A binder at this site has to grip a surface made largely of loops, where prolines and a few greasy side chains lie among charged groups and backbone carbonyls. The chemical problem is to cover the nonpolar parts without cutting the polar ones off from water and leaving them unpaired. The target is a cupin type-2 domain-containing protein from Corynebacterium, and the binder is a 115-residue nanobody.

Target sequence: MNDSPNPSSEQSSAHQEASHSPLIDLDLVALAPPTDPERKRPGVKRVLNGERANLILFSFAPGQTLPDHKAAHPIIVQAIRGEVNFTCGEKTVTLSPGNMVHLPAYTVHSVAAPLPEMDSDSPAQQADAQPALMLLTMLTG

Starting nanobody: QLQLVESGGGLVQAGGSMRLSCAASRNIKYMMLGWHRQAPGKQRELVAKIFSYVADYADSVKGRFTISRDNTKNTVYLQMNSLKVEDTAVYYCAAIDFPTGTMYWGQGTQVTVSS

Modelled complex:
């Protein structure tokens, strides 16, 4: 087997794009999909169809949900901004930046964005005015 | 820059029903709206809140009270059924403007439940 797509180099990346690099960088906050708070479901956008992994972003307005469902692949789920509640069986985990969950393939789960606190005493009622942003990494390998 | 005006309060017998209205001076589509109440000698407490179609209630009113909204009239409602003497309070409409996080209050409307 001979893999020589660039005949003049030893693994160089001269290619039709201006900068041939296997590195793909993504600004997930900038890529956040829009969401319509009048709908029950979050906005969704596939942001990478990659090698052995697909990356999907979800934007949750308060109260939006992904009801019980399952994926044919294992998943990793993490919050990029804000908070969502991730439920599997009887366990619910609050996802916020800094933690994540993993599920095997075909495992039923749901996600819900809670309503913010409405406390008359809280100066922090300037809660996250932006939709919560969740990244799903689908392990397709 | 948001005015909230409550109406519909008054005197009602225990077991009765009453509907409060809160008119907003501008579009409420992207706001969280709520009703709070303050009984004599007690702290103000959240009764119900709503964003879009999603509502939450204080335990003491679940099953008896329903919050709803009409975005075309910029109005939020509180339907109160099976009223108890303990529901006697001044009821305040409140709103949070999500872009700014600013919370706005109405002036309140008195609800008195007599036995």
């Amino acid at each position: 087997m001979n893999d020589s797509p660039n005949p003049s180099s030893e693994q160089s990346s001269a290619h039709q794009e201006a900068s041939h690099s296997p590195l793909i960088d993504l600004d997930l906050v900038a890529l956040a999909p829009p969401t319509d708070p009048e709908r029950k479901r979050p906005g969704v956008k596939r942001v990478l169809n990659g090698e052995r992994a697909n990356l999907i972003l979800f934007s949750f307005a308060p109260g939006q949900t992904l009801p019980d469902h399952k994926a044919a692949h294992p998943i990793i789920v993490q919050a990029i901004r804000g908070e969502v509640n991730f439920t599997c069986g009887e366990k619910t985990v609050t996802l916020s930046p800094g933690n994540m969950v993993h599920l095997p393939a075909y495992t039923v789960h749901s996600v819900a964005a809670p309503l913010p606190e409405m406390d008359s005493d809280s100066p922090a009622q300037q809660a996250d005015a932006q939709p919560a942003l969740m990244l799903l990494t689908m392990l397709t390998g | 820059q948001l005015q909230l005006v409550e109406s519909g309060g008054g005197l009602v017998q225990a077991g009765g029903s009453m509907r409060l209205s809160c008119a907003a001076s501008r579009n409420i589509k992207y706001m969280m709206l709520g009703w709070h109440r303050q009984a004599p000698g007690k702290q103000r407490e959240l009764v119900a809140k709503i964003f879009s179609y999603v509502a939450d209630y204080a335990d003491s009113v679940k099953g008896r009270f329903t919050i709803s909204r009409d975005n075309t009239k910029n109005t939020v409602y509180l339907q109160m059924n099976s009223l108890k003497v303990e529901d006697t309070a001044v009821y305040y409409c409140a709103a949070i403007d999500f872009p700014t996080g600013t919370m706005y209050w109405g002036q309140g409307t008195q609800v008195t439940v007599s036995s």

All structures and binding effects here are predicted rather than measured, and they may be mistaken. Numbering runs sequentially along each chain and follows no antibody scheme.

At the start, the binder's CDR1 and CDR2 meet a target loop carrying Pro37, Glu38 and Lys40. CDR2 also reaches target Pro62, Gly63, Leu115 and Pro116, while CDR and framework side chains surround target Met118. Each mutant is compared with the parent, meaning the best design so far.

## Mutant 1: S52F

With S52F, predicted binding improves. The binder's Ser52, in CDR2, hydrogen-bonds to the backbone of target Pro37. Phenylalanine gives up that bond and lays its ring against Pro37 and Glu38, which suggests that covering this loop is worth more than the hydroxyl's interaction.

Neighbouring changes may contribute. Binder Lys29 gains a salt bridge to target Glu38, and binder Phe51 trades target Pro37 for Leu115, although the binder's Tyr30 and Phe98 lose target Pro37 and Pro62, respectively. S52F is carried forward.

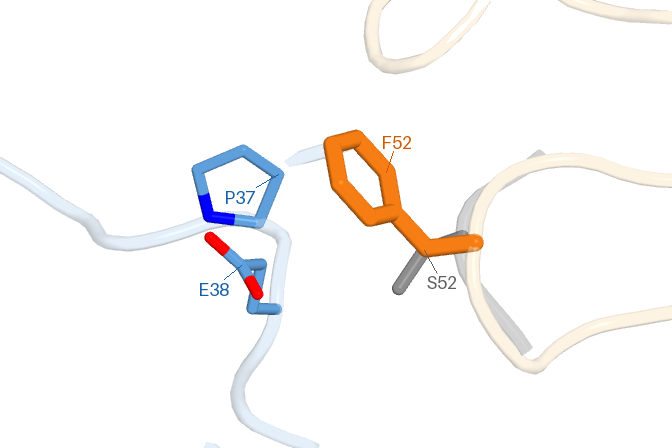
S52F beside target Pro37 and Glu38, with the old side chain in gray, the new one in orange and target residues in blue. Each close-up shows one of several predicted models, with close polar atoms joined by dashes; the text goes by what most predictions agree on, which may be fewer bonds.

## Mutant 2: V54Y

The short version for V54Y is that binding is likely much worse. In the parent, Val54 of CDR2 rests against target Gly63 and Leu115. The mutant cannot be placed reliably on the target, so its contacts are unknown. The larger ring may be hard to accommodate in this version of CDR2, and the parent keeps valine.

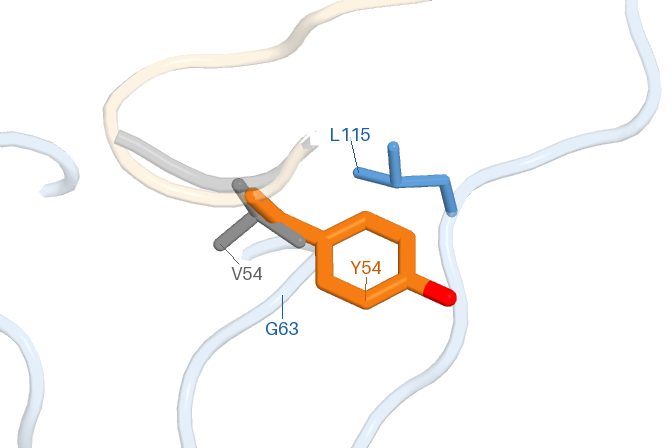
V54Y laid onto the parent's pose, near target Gly63 and Leu115.

## Mutant 3: F98K

Modelled binding after F98K moves downward relative to the parent. Phe98, in the binder's CDR3, lies against target Pro116 and Ala129, whereas lysine only grazes Pro116 and Gln126. An aromatic face is a good partner for a proline ring, and a flexible, charged chain is probably a poor substitute. Phe98 stays.

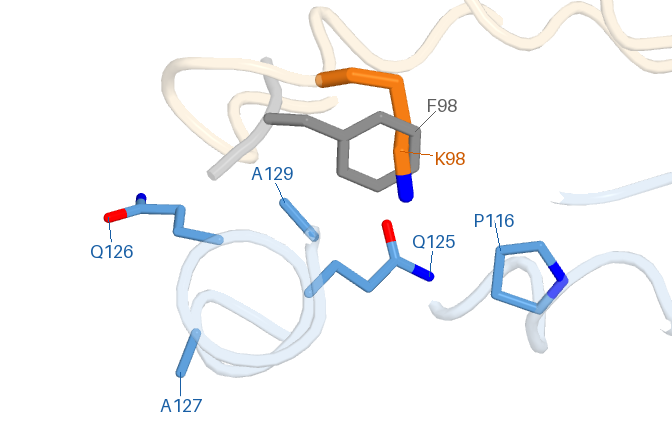
F98K with target Pro116, Gln126, Ala129 and their neighbours.

## Mutant 4: G34L, K49G and V54A

The mutant combining G34L, K49G and V54A shows sharply reduced predicted binding. In the parent, Gly34 of CDR1 just brushes target Met118. Lys49 of CDR2 lies along target Leu115 and Met118 and hydrogen-bonds to the backbone of Pro116, while binder Val54 covers target Gly63 and Leu115.

The mutations add bulk near the methionine and trim away side chains that touch the leucine. No dependable complex emerges, and the loss cannot be assigned to any one change. All three are dropped.

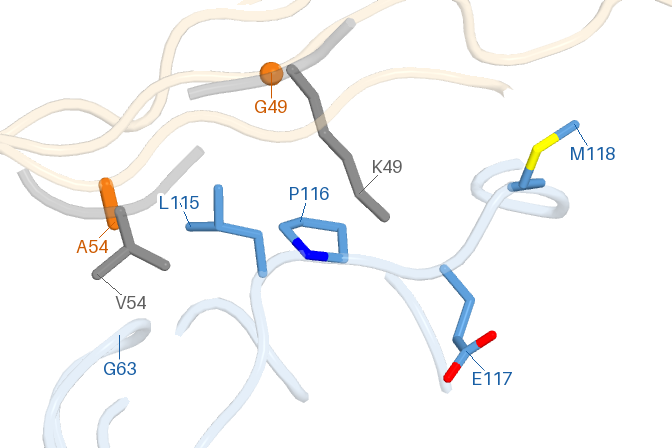
K49G and V54A with target Gly63 and the stretch from Leu115 to Met118.

## Mutant 5: K49Q

For K49Q, the computed consequence for complex formation is a large loss. This time the binder's Lys49 changes alone. Glutamine can donate a hydrogen bond, but it is shorter and uncharged. Lysine's reach plausibly lets it lie across target Leu115 and Met118 while still delivering its amino group to the Pro116 backbone, though there is no trustworthy mutant structure to check this against. Lys49 is retained.

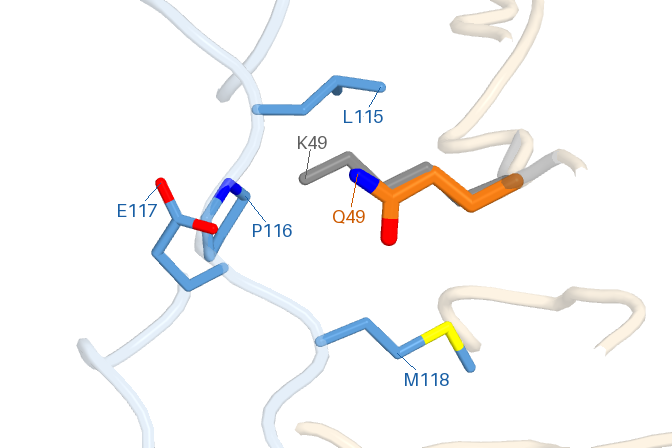
K49Q superimposed on the parent's pose, with target Leu115, Pro116, Glu117 and Met118.

## Mutant 6: K29G

In the K29G mutant, binding is predicted to be weaker than in the parent. Lys29 of CDR1 loses its salt bridge to target Glu38, and glycine makes no lasting contact in its place. The binder's Tyr30 and Phe51 return to target Pro37, and its Phe98 to target Pro62, but this apparently does not compensate. Either the missing charge pair or glycine's added flexibility could be responsible. The parent is unchanged.

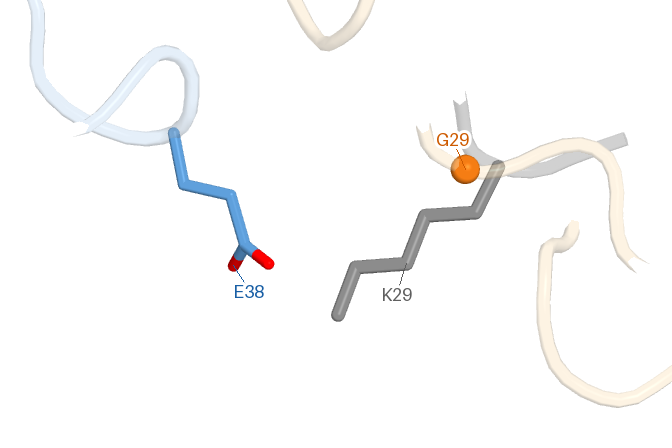
K29G beside target Glu38.

## Mutant 7: F51R

Next comes F51R, and modelled binding improves. Phe51 of CDR2 contacts target Pro62 and Leu115. Arginine keeps the leucine contact and hydrogen-bonds to the backbones of target Pro37 and Pro62. Proline's carbonyl is a good acceptor, so the gain may come from offering donors that a phenyl ring lacks.

Binder Phe52 shifts from target Pro37 toward Arg39 and Lys40, and binder Tyr30 meets target Glu38. Binder Phe98 leaves target Ala129, and the Lys29 salt bridge disappears, so that charge pair seems dispensable in this arrangement. F51R joins S52F in the parent.

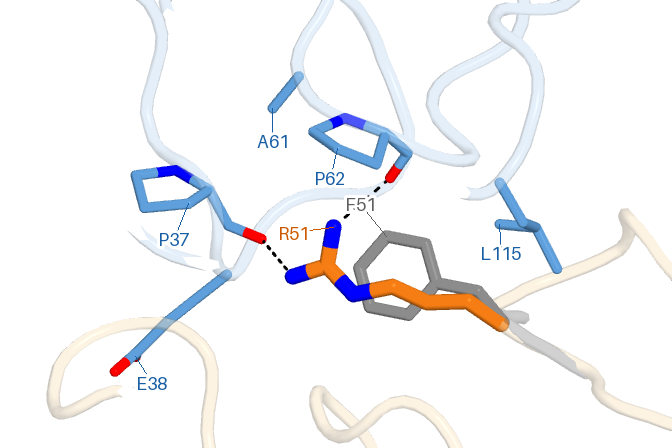
F51R with the old binder laid onto the new pose, among target Pro37, Glu38, Ala61, Pro62 and Leu115.

## Mutant 8: V54D

In brief, V54D likely binds far worse. The binder's valine offers a nonpolar surface to target Gly63 and Leu115. Aspartate would bring a carboxylate to that spot, where shedding water is probably costly. This remains an inference because the mutant has no convincing bound arrangement. The mutation is discarded.

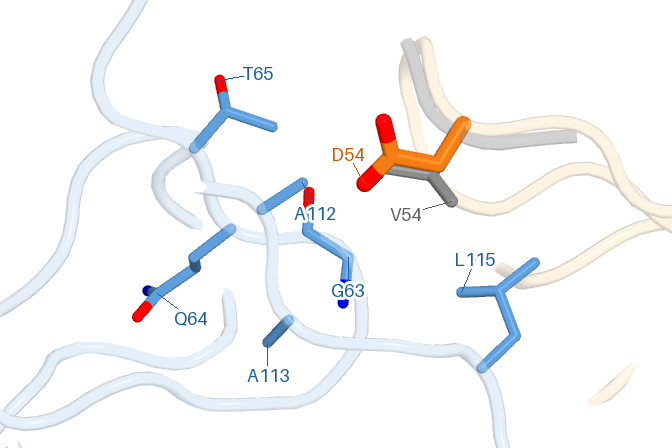
V54D placed on the parent's pose, near target Gly63, Thr65, Ala112 and Leu115.

## Mutant 9: V54M and P99N

After V54M and P99N, predicted binding falls steeply. Methionine keeps binder position 54 nonpolar beside target Gly63 and Leu115, but it is longer and more flexible than valine. Pro99 has no persistent contact with the target, although its ring may help shape CDR3. The mutant's placement is too uncertain to explain the loss, and either change could matter. Neither is kept.

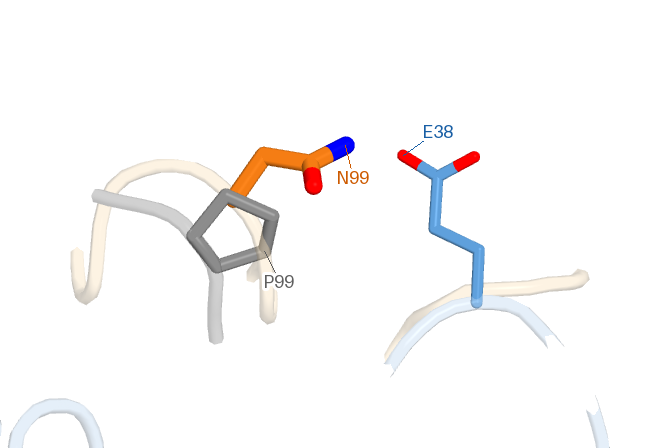
P99N overlaid on the parent's pose, with target Glu38.

## Mutant 10: V54Y with Arg51 present

The V54Y mutant, now made from the parent carrying Arg51, shows greatly reduced computed binding. Tyrosine keeps valine's contacts with target Gly63 and Leu115, extends to Ala112, Ala113 and Pro114, and hydrogen-bonds to Asn85. Binder Lys49 also gains a hydrogen bond to the backbone of target Leu115.

These contacts do not explain the result, a reminder that touching more of a target need not make a better design. Valine stays.

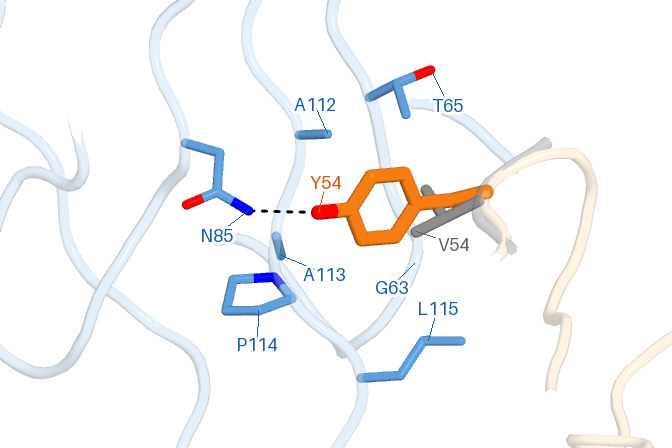
V54Y among target Gly63, Thr65, Asn85 and Ala112 through Leu115.

## Mutant 11: L33F, R51D and Y53S

The expected consequence of L33F, R51D and Y53S together is a large loss of binding. In the parent, Leu33 of CDR1 only skims target Met118, Arg51 bonds to the backbones of target Pro37 and Pro62, and Tyr53 of CDR2 both touches and hydrogen-bonds to target Lys40.

Aspartate cannot replace arginine as a donor to carbonyls, and serine has much less reach than tyrosine. Both are plausible costs, but the mutant yields no reliable structure and the three effects cannot be separated. The parent stands.

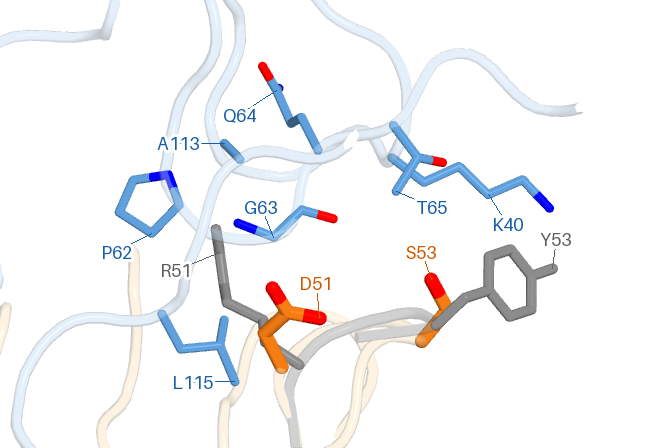
R51D and Y53S laid onto the parent's pose, with target residues including Lys40, Pro62 and Leu115.

## Mutant 12: M32L and I96L

With M32L and I96L, predicted binding is about as strong as in the parent. Leucine at position 32 of CDR1 meets the same target residues as methionine: Leu115, Pro116 and Met118. In CDR3, position 96 moves from target Met118 to Pro123 and Gln126, and elsewhere binder Arg51 loses touch with target Leu115. These conservative swaps appear tolerated as a pair, but they bring no clear gain and are not adopted here.

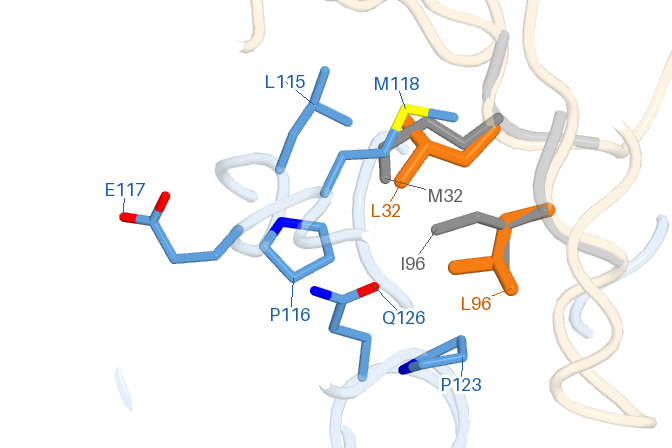
M32L and I96L with target Leu115 through Met118, Pro123 and Gln126.

## Mutant 13: F52L, P99H and G101Y

When F52L, P99H and G101Y are combined, modelled binding worsens greatly. The parent's Phe52 spans two target segments, Glu38 to Lys40 and Gly63 to Gln64, and leucine holds only the second. In CDR3, His99 stays as uninvolved as proline, while Tyr101 reaches target Ala129 in place of glycine's glancing contacts with Pro123, Ala124 and Ala127. Binder Arg51 adds contact with target Pro62.

Uncovering the charged loop is a reasonable suspect, though the CDR3 mutations may share the blame. None is carried forward.

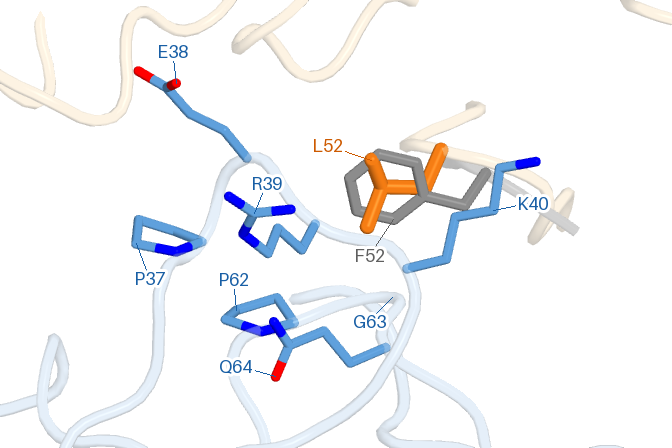
F52L with target Pro37 through Lys40 and Pro62 through Gln64.

## Mutant 14: M32L, Y53D and V54Y

The short version for M32L, Y53D and V54Y is that binding is likely better. Binder Leu32 preserves methionine's contacts. Asp53 replaces tyrosine's hydrogen bond and packing at target Lys40 with salt bridges to Lys40 and Arg41. Tyr54 covers target Gly63, Thr65, Ala112 and Leu115, while binder Arg51 releases Leu115.

V54Y alone is strongly unfavourable in this same parent, so its companions matter. One possibility is that a smaller, charge-paired residue at 53 lets CDR2 seat the neighbouring ring differently, but no mutant isolates Y53D. All three mutations enter the parent.

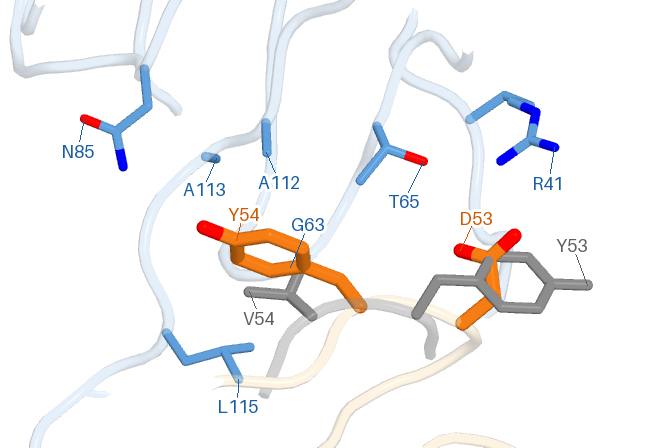
V54Y and Y53D with target residues including Arg41, Gly63, Thr65, Ala112 and Leu115.

## Mutant 15: Y30K and I96L

Computed binding after Y30K and I96L moves upward. Tyr30 of CDR1 touches target Glu38, and lysine lies against both Pro37 and Glu38. Its positive charge may suit the nearby acid, although no salt bridge is seen.

Binder Leu96 only brushes target Met118 and Ala124, where isoleucine sits against Met118, and framework Leu46 also loses that methionine. Meanwhile, the binder's Phe52 gains target Pro37 and its Phe98 gains target Asp128. Neither mutation can be credited alone, and both are kept.

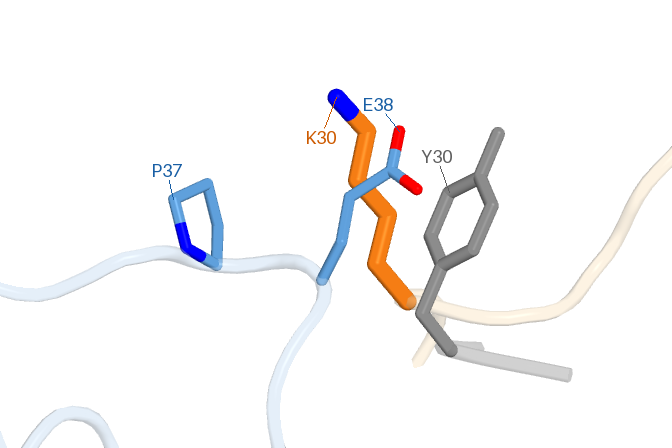
Y30K beside target Pro37 and Glu38.

## The resulting design

Mutant 15 is the best design overall. It carries Y30K, M32L, F51R, S52F, Y53D, V54Y and I96L, and it is predicted to bind far better than the starting nanobody, with a confidently modelled interface.

Final sequence: QLQLVESGGGLVQAGGSMRLSCAASRNIKKMLLGWHRQAPGKQRELVAKIRFDYADYADSVKGRFTISRDNTKNTVYLQMNSLKVEDTAVYYCAALDFPTGTMYWGQGTQVTVSS

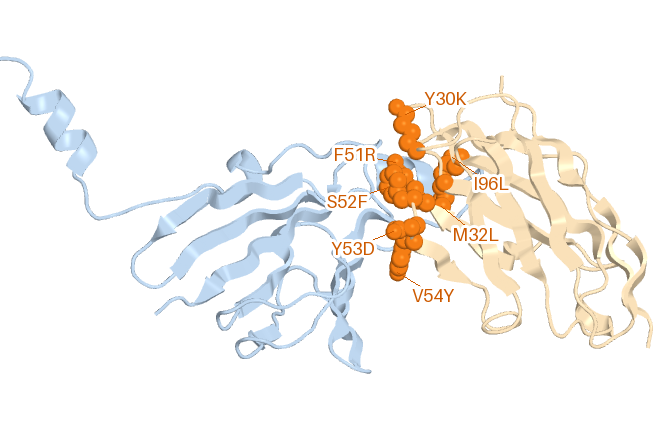
The whole final complex, with the target in pale blue, the binder in pale orange and side chains that differ from the start as orange spheres.

## What this target wants

The predictions favor an interface built around the binder's CDR2. Long, positively charged donors, Lys49 and Arg51, reach the target backbone at Leu115 and Pro116 and at Pro62, respectively. An aromatic Phe52 covers the target's Pro37 to Lys40 loop along with Gly63 and Gln64, and an acidic Asp53 pairs with target Lys40. Binder position 54 depends on context: valine outperforms the alternatives tried beside Tyr53, and tyrosine is favored only in company with Leu32 and Asp53.

Around this core, the preferred design keeps target Leu115, Pro116 and Met118 covered, using the binder's nonpolar Leu32, Phe98 and Met103 together with His36. Binder Lys30 lies beside target Glu38, and is favored as a pair with Leu96.

In the binder, the predictions argue against shortening Lys49, putting lysine at 98 or aspartate at 54, and reducing Lys29 to glycine while it holds a salt bridge. Replacing Arg51 or Phe52 also looks risky, though that evidence comes from combined mutations. Above all, a bulky side chain at 54 should be judged together with its neighbours.